# A strand-and-loop binder on precorrin-2 C20-methyltransferase, substitution by substitution

## The starting design and how it sits

The target is precorrin-2 C20-methyltransferase from Actinomycetes, an enzyme of vitamin B12 biosynthesis. The binder is an 85-residue minibinder.

Target sequence: MNRRGTLFGVGLGPGDPELVTVKAARVIREADVVAYHSARHGRSIARGIAERYLRPGQIEEHLVYPVTTETTDHPGGYAGALEDFYAEATSRIAAHLDAGRDVALLAEGDPLFYSSYMHLHTRLTQRFNAVIVPGVTSVSAASAAIATPLVAGDEVLSVLPGTLGVAELTHRLADADAAVVMKLGRSYPAVREALSLAGRLDDAFYVERASTAGQRVLPAADVDQDSVPYFSLALLPGGRCRESRAGGVAVVGLGPGQADWMTPECRRELAAATDLVGYGRYLDRVPVREGQRRHPSDNTDEQARARLACALAEQGRAVAVVSSGDPGCSRWPPRCSRRPSNGRVCRSG

Starting binder sequence: MRIRFKADEETIEKVLKRLGLEDKIVNEDPEEGAYEFEIEEGKLMDLIFDPNGVDINLNQGFKSREEAEEFAEKLKEAIEEVLEE

Backbone model:
């Protein structure tokens, strides 16, 4: 028997042991070796999630991270200490695989989604077969916590680390259909500012510690930014997902000349719209966005455009009526959009 | 409440042990130096290390800023004691 063991990268999900998949539970129980990491000053959270699925007599390979501020003793600083750690961990796992033992290497969430598992994966798969067992991500757990679809149809979901900085976050959030911002903590003031500058703050949710007893859900605008833990997310559902609960109409004036005068609110309304209604030449001034429908018309009957906009909103669409009027935007009451008994022009006056 | 100390992770590890918190960890991201402890049921403390020290966030579960400040002073005293060793 000269066969090497198989490496299993096993996702444990976001924290709730009941969110471990059936396949993950089987692979954990059947493995010869269960490997997991922890910080030096704590027990392994991954092992705690997996504990109920372990089989008596399995070899446990506990991989302890170096201290994060080990800068005084290591010539390469913390990065060098991490490289040494990954090299040693790789060696320990490889020894089991060389001996023909299957190894279940545990990853919180999913092994291929912002997971330290990847450092061992890339090193070990040079010599060994690896099988990935997916896990429920914190994104999925957070979407479940707000009970709101995050992205639908041809909308694009952007997953962003909170550490990107205000300028980059603002740019990406302004253009996103849907977004998730992770790794908040001390970054949340910058994330909140970026949401505000992008005109998206009032549409965003905040979730901390999804799937656990400590889970909290708040509108992002209501969060005390001085009390935000690192282990939290901001969620921005897509326009179709928000509008599937209530359609609405925004009226967006492009104004004369260059778009530099456009307010963040106007940019947000154009970005969030699933449908643009307006005179064809005005719509031509709006950049084409994949998945956004355009309803051009002649510049002859504003009432016909208004009726179309209301009809689309009654179907649950997020409609922007584009005009050349003064820069700025107003909304017909999209949150209070006329239910079937009243599809009339709304309170934008 | 957010506080910054010029203490490395080894120092904080000893402080956590002195305060009986070493087994209270509830979340971690070691590559980013981020950790979370449940000091008491529902009372949470985040630690984020960087090369120059640690940021500590006393957030969920503290009844008032005054309570958080008292705990912060306890942390400061423990850090000073460890550093004097």

The binder laid one face of its sheet, plus its first helix, over a patch made mostly of target loops. Three regions of the target matter for reading what follows. The first is a basic loop, R40 to R43, with H41 at its center. Binder helix 1 sat here: E9 hydrogen-bonded to H41 and T68, while I25, in a binder loop, packed on G42. The second is the stretch from Q225 to F231, where binder D29 hydrogen-bonded to Y230 and A34 and I48 packed on the same tyrosine. The third is a set of arginines: binder E36 formed a salt bridge with R209, and D50 and D55 did so with R186. At one edge, Q60 hydrogen-bonded to target E208 and packed on R216.

Both the structures and the outcomes below are a prediction model's reading of the interface; nothing here was measured at the bench. Each trial started from the running best, which changed only when a variant was predicted to beat it.

## Helix 1 and strand 4

**Trial 1** paired L16I, on helix 1, with F49A, on strand 4. The variant behaved in the model as a binder equivalent to the running best, so the start was kept. Neither original side chain had a steady contact with the target. I16 picked up packing on H41, and A49 only grazed T68 and T69. E9 also gained a salt bridge with R40. The likely reading is that F49 had little to lose, though the pair was tested only together.

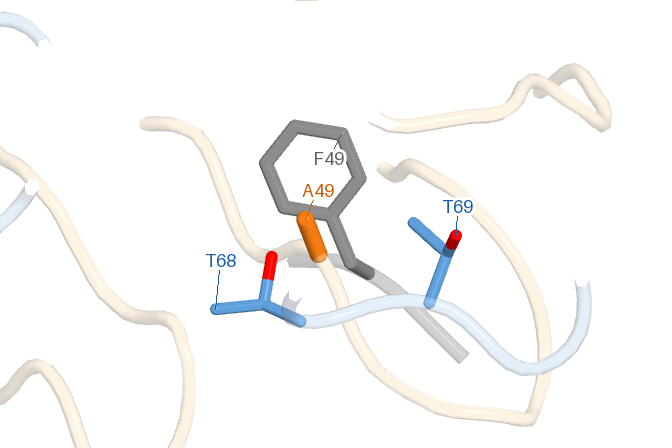
F49A on binder strand 4, with target residues T68 and T69; the old side chain is gray, the new one orange and the target blue. The close-ups each come from a single predicted structure, whose polar contacts are dashed; the text goes by what most predictions agree on, which may be fewer bonds.

Trial 2 combined F49D, on strand 4, with Q60H, on strand 5. Modeling suggested that the binder retained its affinity for the target, and the starting design stayed in place. D49 packed on T68, while H60 kept both of Q60's contacts, the hydrogen bond to E208 and the packing on R216. N57 lost its hydrogen bond to the backbone of V228, but N59 gained packing on P229. Histidine probably served here as another polar side chain, doing much the same job as glutamine.

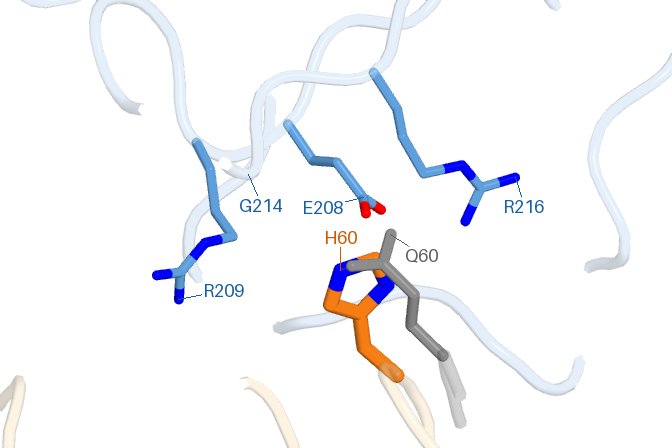
Q60H on binder strand 5, with target residues E208, R209, G214 and R216.

Trial 3 tested D46E, on strand 4, alone. Its predicted effect on binding was neutral, and the substitution was not carried forward. D46 packed on P229 and hydrogen-bonded to the backbone of Y230. E46 did both and also packed on Y230. The two residues carry the same charge and differ only in length, which may be why so little changed.

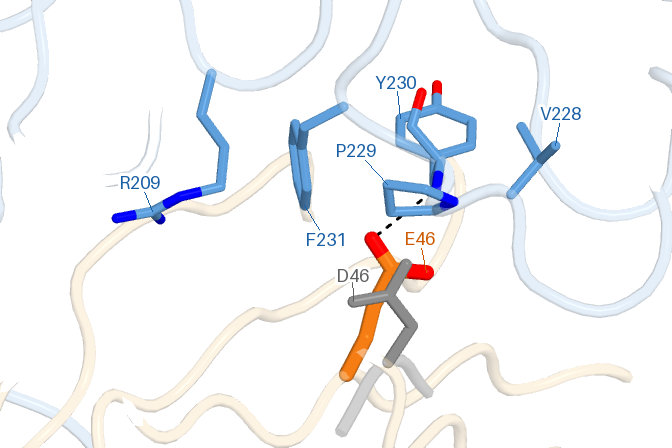
D46E on binder strand 4, with target residues R209, V228, P229, Y230 and F231.

## Strand 2 and strand 5

Trial 4 joined E28D, on strand 2, to N59F, on strand 5. Once both were made, the modeled interaction with the target was strengthened by a large margin, and the pair became the running best. D28 gave up E28's packing on S38 and I45 and its hydrogen bond to the backbone of A39, and it lay near the like-charged E108. F59 kept the packing on S227 and added P229. Elsewhere, I25 reached I45 and A34 reached F231. The extra nonpolar surface of phenylalanine against proline is a plausible contributor, but no variant separated the two substitutions.

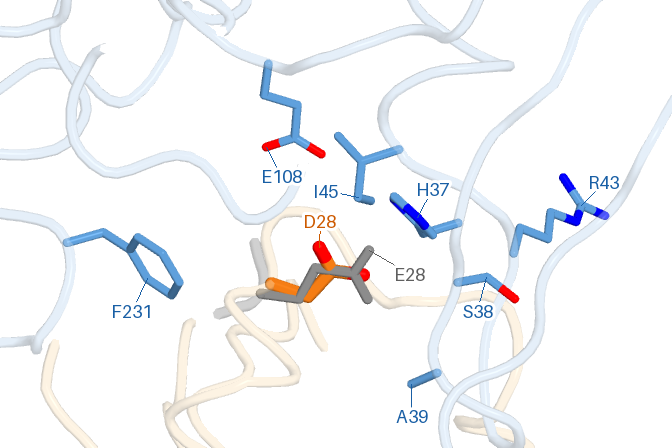
E28D on binder strand 2, with target residues H37, S38, A39, R43, I45, E108 and F231.

## Strand 3 and its neighbors

Trial 5 changed a single strand 3 residue, E36P. The variant behaved as a badly compromised binder in the model, so E36 stayed. E36 had formed a salt bridge with R209 and packed on F231; the model could not place P36 dependably, so its new contacts are unknown. Proline carries no charge to offer R209, which may explain part of the loss.

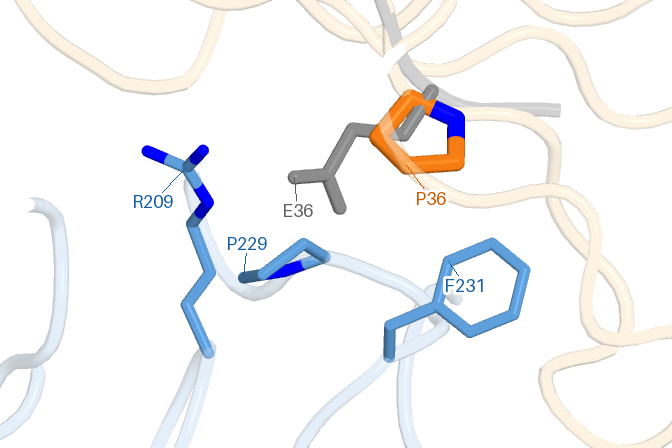
E36P on binder strand 3, laid onto the earlier design's pose, with target residues R209, P229 and F231.

Trial 6 paired E13K, on helix 1, with N27D, on strand 2. Modeling suggested that the binder lost much of its affinity for the target, and neither change was kept. E13 had formed a salt bridge with R40; K13 put a positive charge beside it instead, though it still packed on H41. D27 kept its packing on F231 but came close to E108, and E9 lost its contacts with H41. Like charges at both sites are the probable problem, in shares the trial cannot divide.

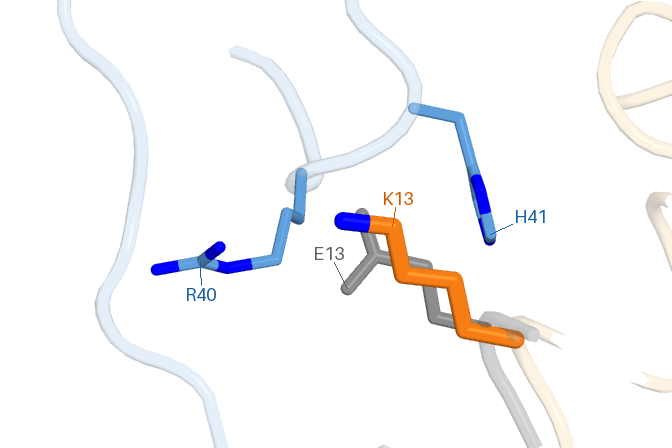
E13K on binder helix 1, with target residues R40 and H41.

Trial 7 combined I25E, in the loop before strand 2, with E36F, on strand 3. The predicted effect was strongly unfavorable for binding, and the running best stood. I25 had packed on G42, R43 and I45, and E36 had held R209 and F231. Neither replacement was placed reliably. The pair swapped a nonpolar contact for a charge and a charged contact for a nonpolar one, a likely mismatch at both sites.

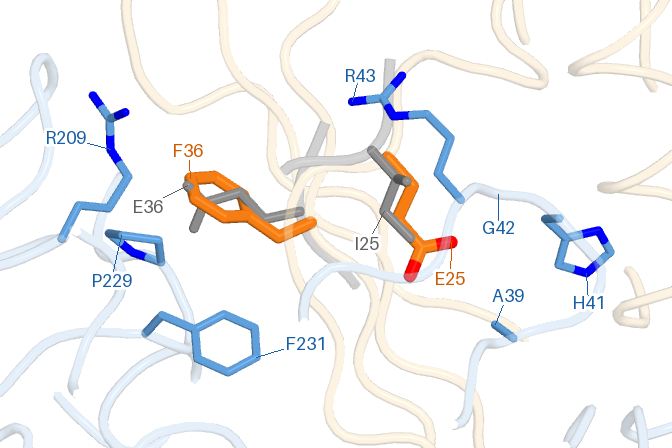
I25E and E36F, with target residues A39, H41, G42, R43, R209, P229 and F231.

Trial 8 put P30L, in the loop after strand 2, together with E36R. Once these were made, the modeled interaction was severely undermined, and both were dropped. P30 had packed on Y65 and formed a backbone hydrogen bond to Y78. The model gave no trustworthy position for L30 or R36. An arginine facing R209 would swap attraction for repulsion, a reasonable suspicion, but P30L may have contributed too.

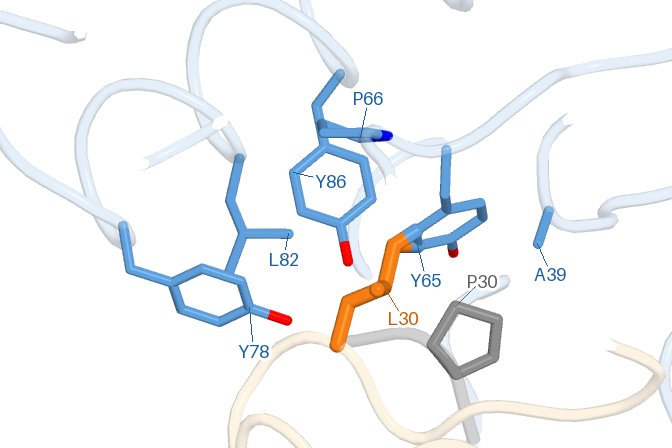
P30L in the binder loop after strand 2, with target residues A39, Y65, P66, Y78, L82 and Y86.

Trial 9 paired Y35I with E36D, neighbors on strand 3. The variant behaved as a compromised binder in the model, and the running best was unchanged. Y35 had packed on A39 and H41; I35 made only slight contact with H41. D36 still packed on F231 but lost the salt bridge with R209, perhaps because aspartate is shorter. Which loss mattered more is unresolved.

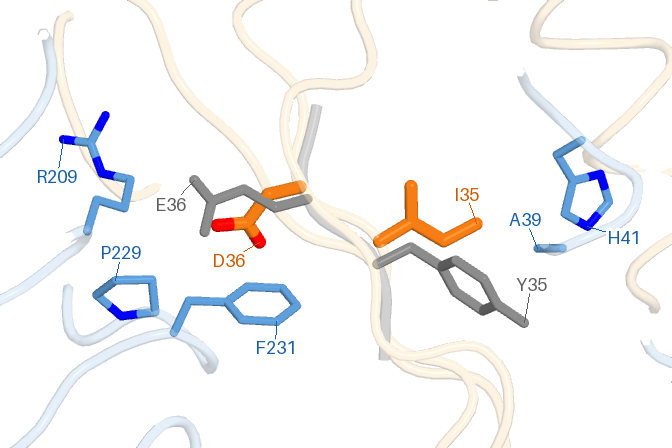
Y35I and E36D on binder strand 3, with target residues A39, H41, R209, P229 and F231.

## Back to helix 1, and the strand 5 edge

Trial 10 joined D8V, just before helix 1, to E13Q, on it. Modeling suggested that the binder lost affinity for the target by a wide margin, so neither was adopted. V8 packed on T72 where D8 had packed on T69, and Q13 kept packing on R40 without the salt bridge or the contact with H41. The whole pose also shifted, and R2 lost its hydrogen bond to the backbone of V228. Losing two acidic residues near a basic loop may have hurt, but the shift makes any single cause uncertain.

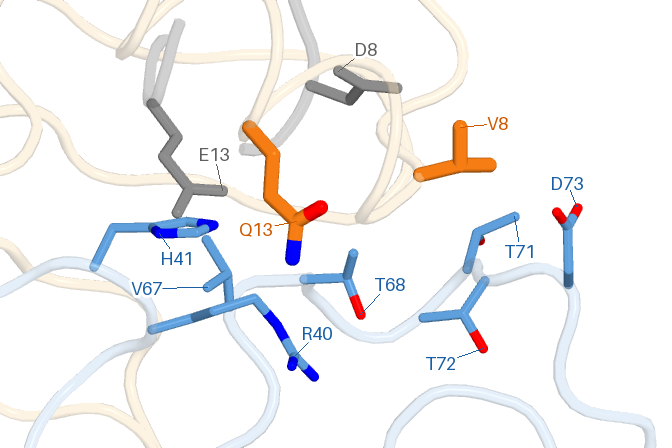
D8V and E13Q, with target residues R40, H41, V67, T68, T71, T72 and D73.

Trial 11 tested Q60R, on strand 5, alone. Its predicted effect was favorable for binding, and R60 joined D28 and F59 in the running best. In that background Q60 had made only marginal contact with E208, G214 and R216. R60 formed a salt bridge with E208, hydrogen-bonded to the backbone of S227 and packed on R216, despite the like charge there. The opposite charge of E208 is the likely source of the gain.

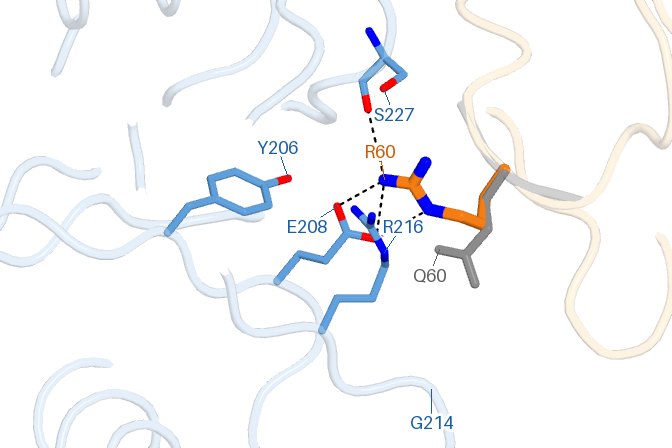
Q60R on binder strand 5, with target residues Y206, E208, G214, R216 and S227.

Trial 12 combined E13K with E31D, in the loop after strand 2. Once made, the two left the modeled interaction undermined, and the running best was retained. K13 still packed on R40 and H41 but lost the salt bridge. D31 kept the hydrogen bond to H119 and added others to Y65 and Y86, yet the prediction still fell. Lysine's positive charge beside R40 is the simplest suspect, though E31D was never tested alone.

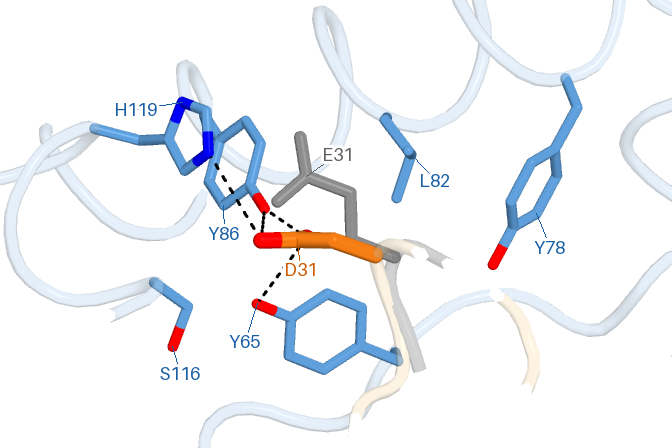
E31D in the binder loop after strand 2, with target residues Y65, Y78, L82, Y86, S116 and H119.

Trial 13 isolated helix 1 with E13D. The variant behaved as a binder equivalent to the running best in the model, and E13 was kept. D13 lost the salt bridge with R40 but hydrogen-bonded to H41 and packed on it, while E9 lost its own hydrogen bond to H41. Keeping a negative charge near this basic loop may matter more than one exact pairing.

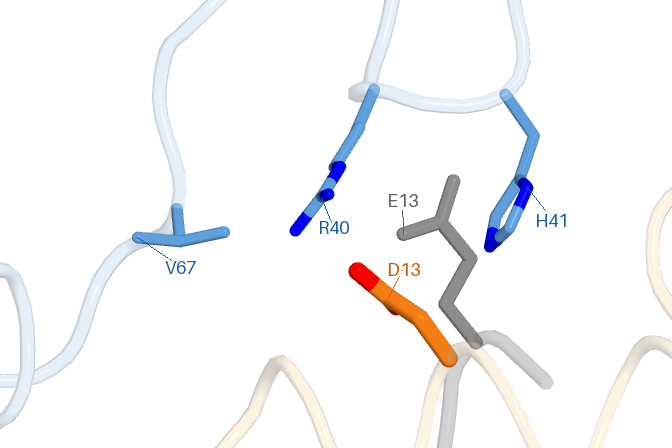
E13D on binder helix 1, with target residues R40, H41 and V67.

Trial 14 returned to strand 3 with E36L alone. The predicted effect was unfavorable for binding, and E36 remained. L36 packed on both R209 and F231, more than the packing on F231 listed for E36 in this background. Extra packing did not rescue it, perhaps because leucine brings no negative charge to the neighborhood of R209.

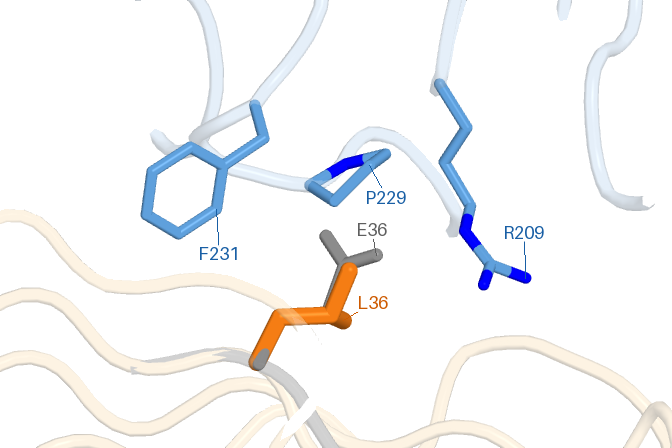
E36L on binder strand 3, with target residues R209, P229 and F231.

The overall best was therefore the start carrying E28D/N59F/Q60R, predicted to bind far better than the original.

Final binder sequence: MRIRFKADEETIEKVLKRLGLEDKIVNDDPEEGAYEFEIEEGKLMDLIFDPNGVDINLFRGFKSREEAEEFAEKLKEAIEEVLEE

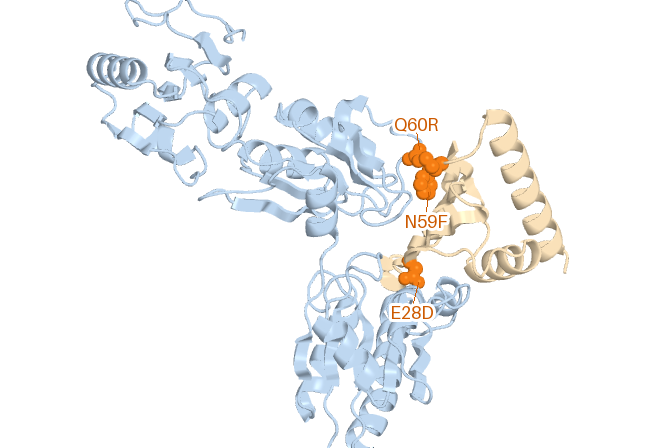
The whole final complex, target pale blue and binder pale orange, with the side chains that differ from the start as orange spheres.

## What this target wants from a binder

The predictions favor acidic side chains facing the target's arginines. At position 36, glutamate outlasted every replacement; proline and leucine were worse on their own, while phenylalanine, arginine and aspartate failed in company. At position 13, glutamate and aspartate were interchangeable, whereas lysine and glutamine appeared only in pairs that lost.

At the strand 5 edge, position 60 favors a positive charge to meet E208, with the clearest support of any gain because Q60R was tested alone. Position 59 may favor an aromatic side chain against S227 and P229, but that credit is shared with E28D.

Nonpolar I25 against G42, R43 and I45, Y35 over A39 and H41, and P30 beside Y65 are best left alone, though each was changed only alongside position 36. Position 46 tolerates either acid, and position 49 seems to matter little. Above all, avoid adding positive charge near R40 or R209, and do not expect extra packing to replace a lost charge.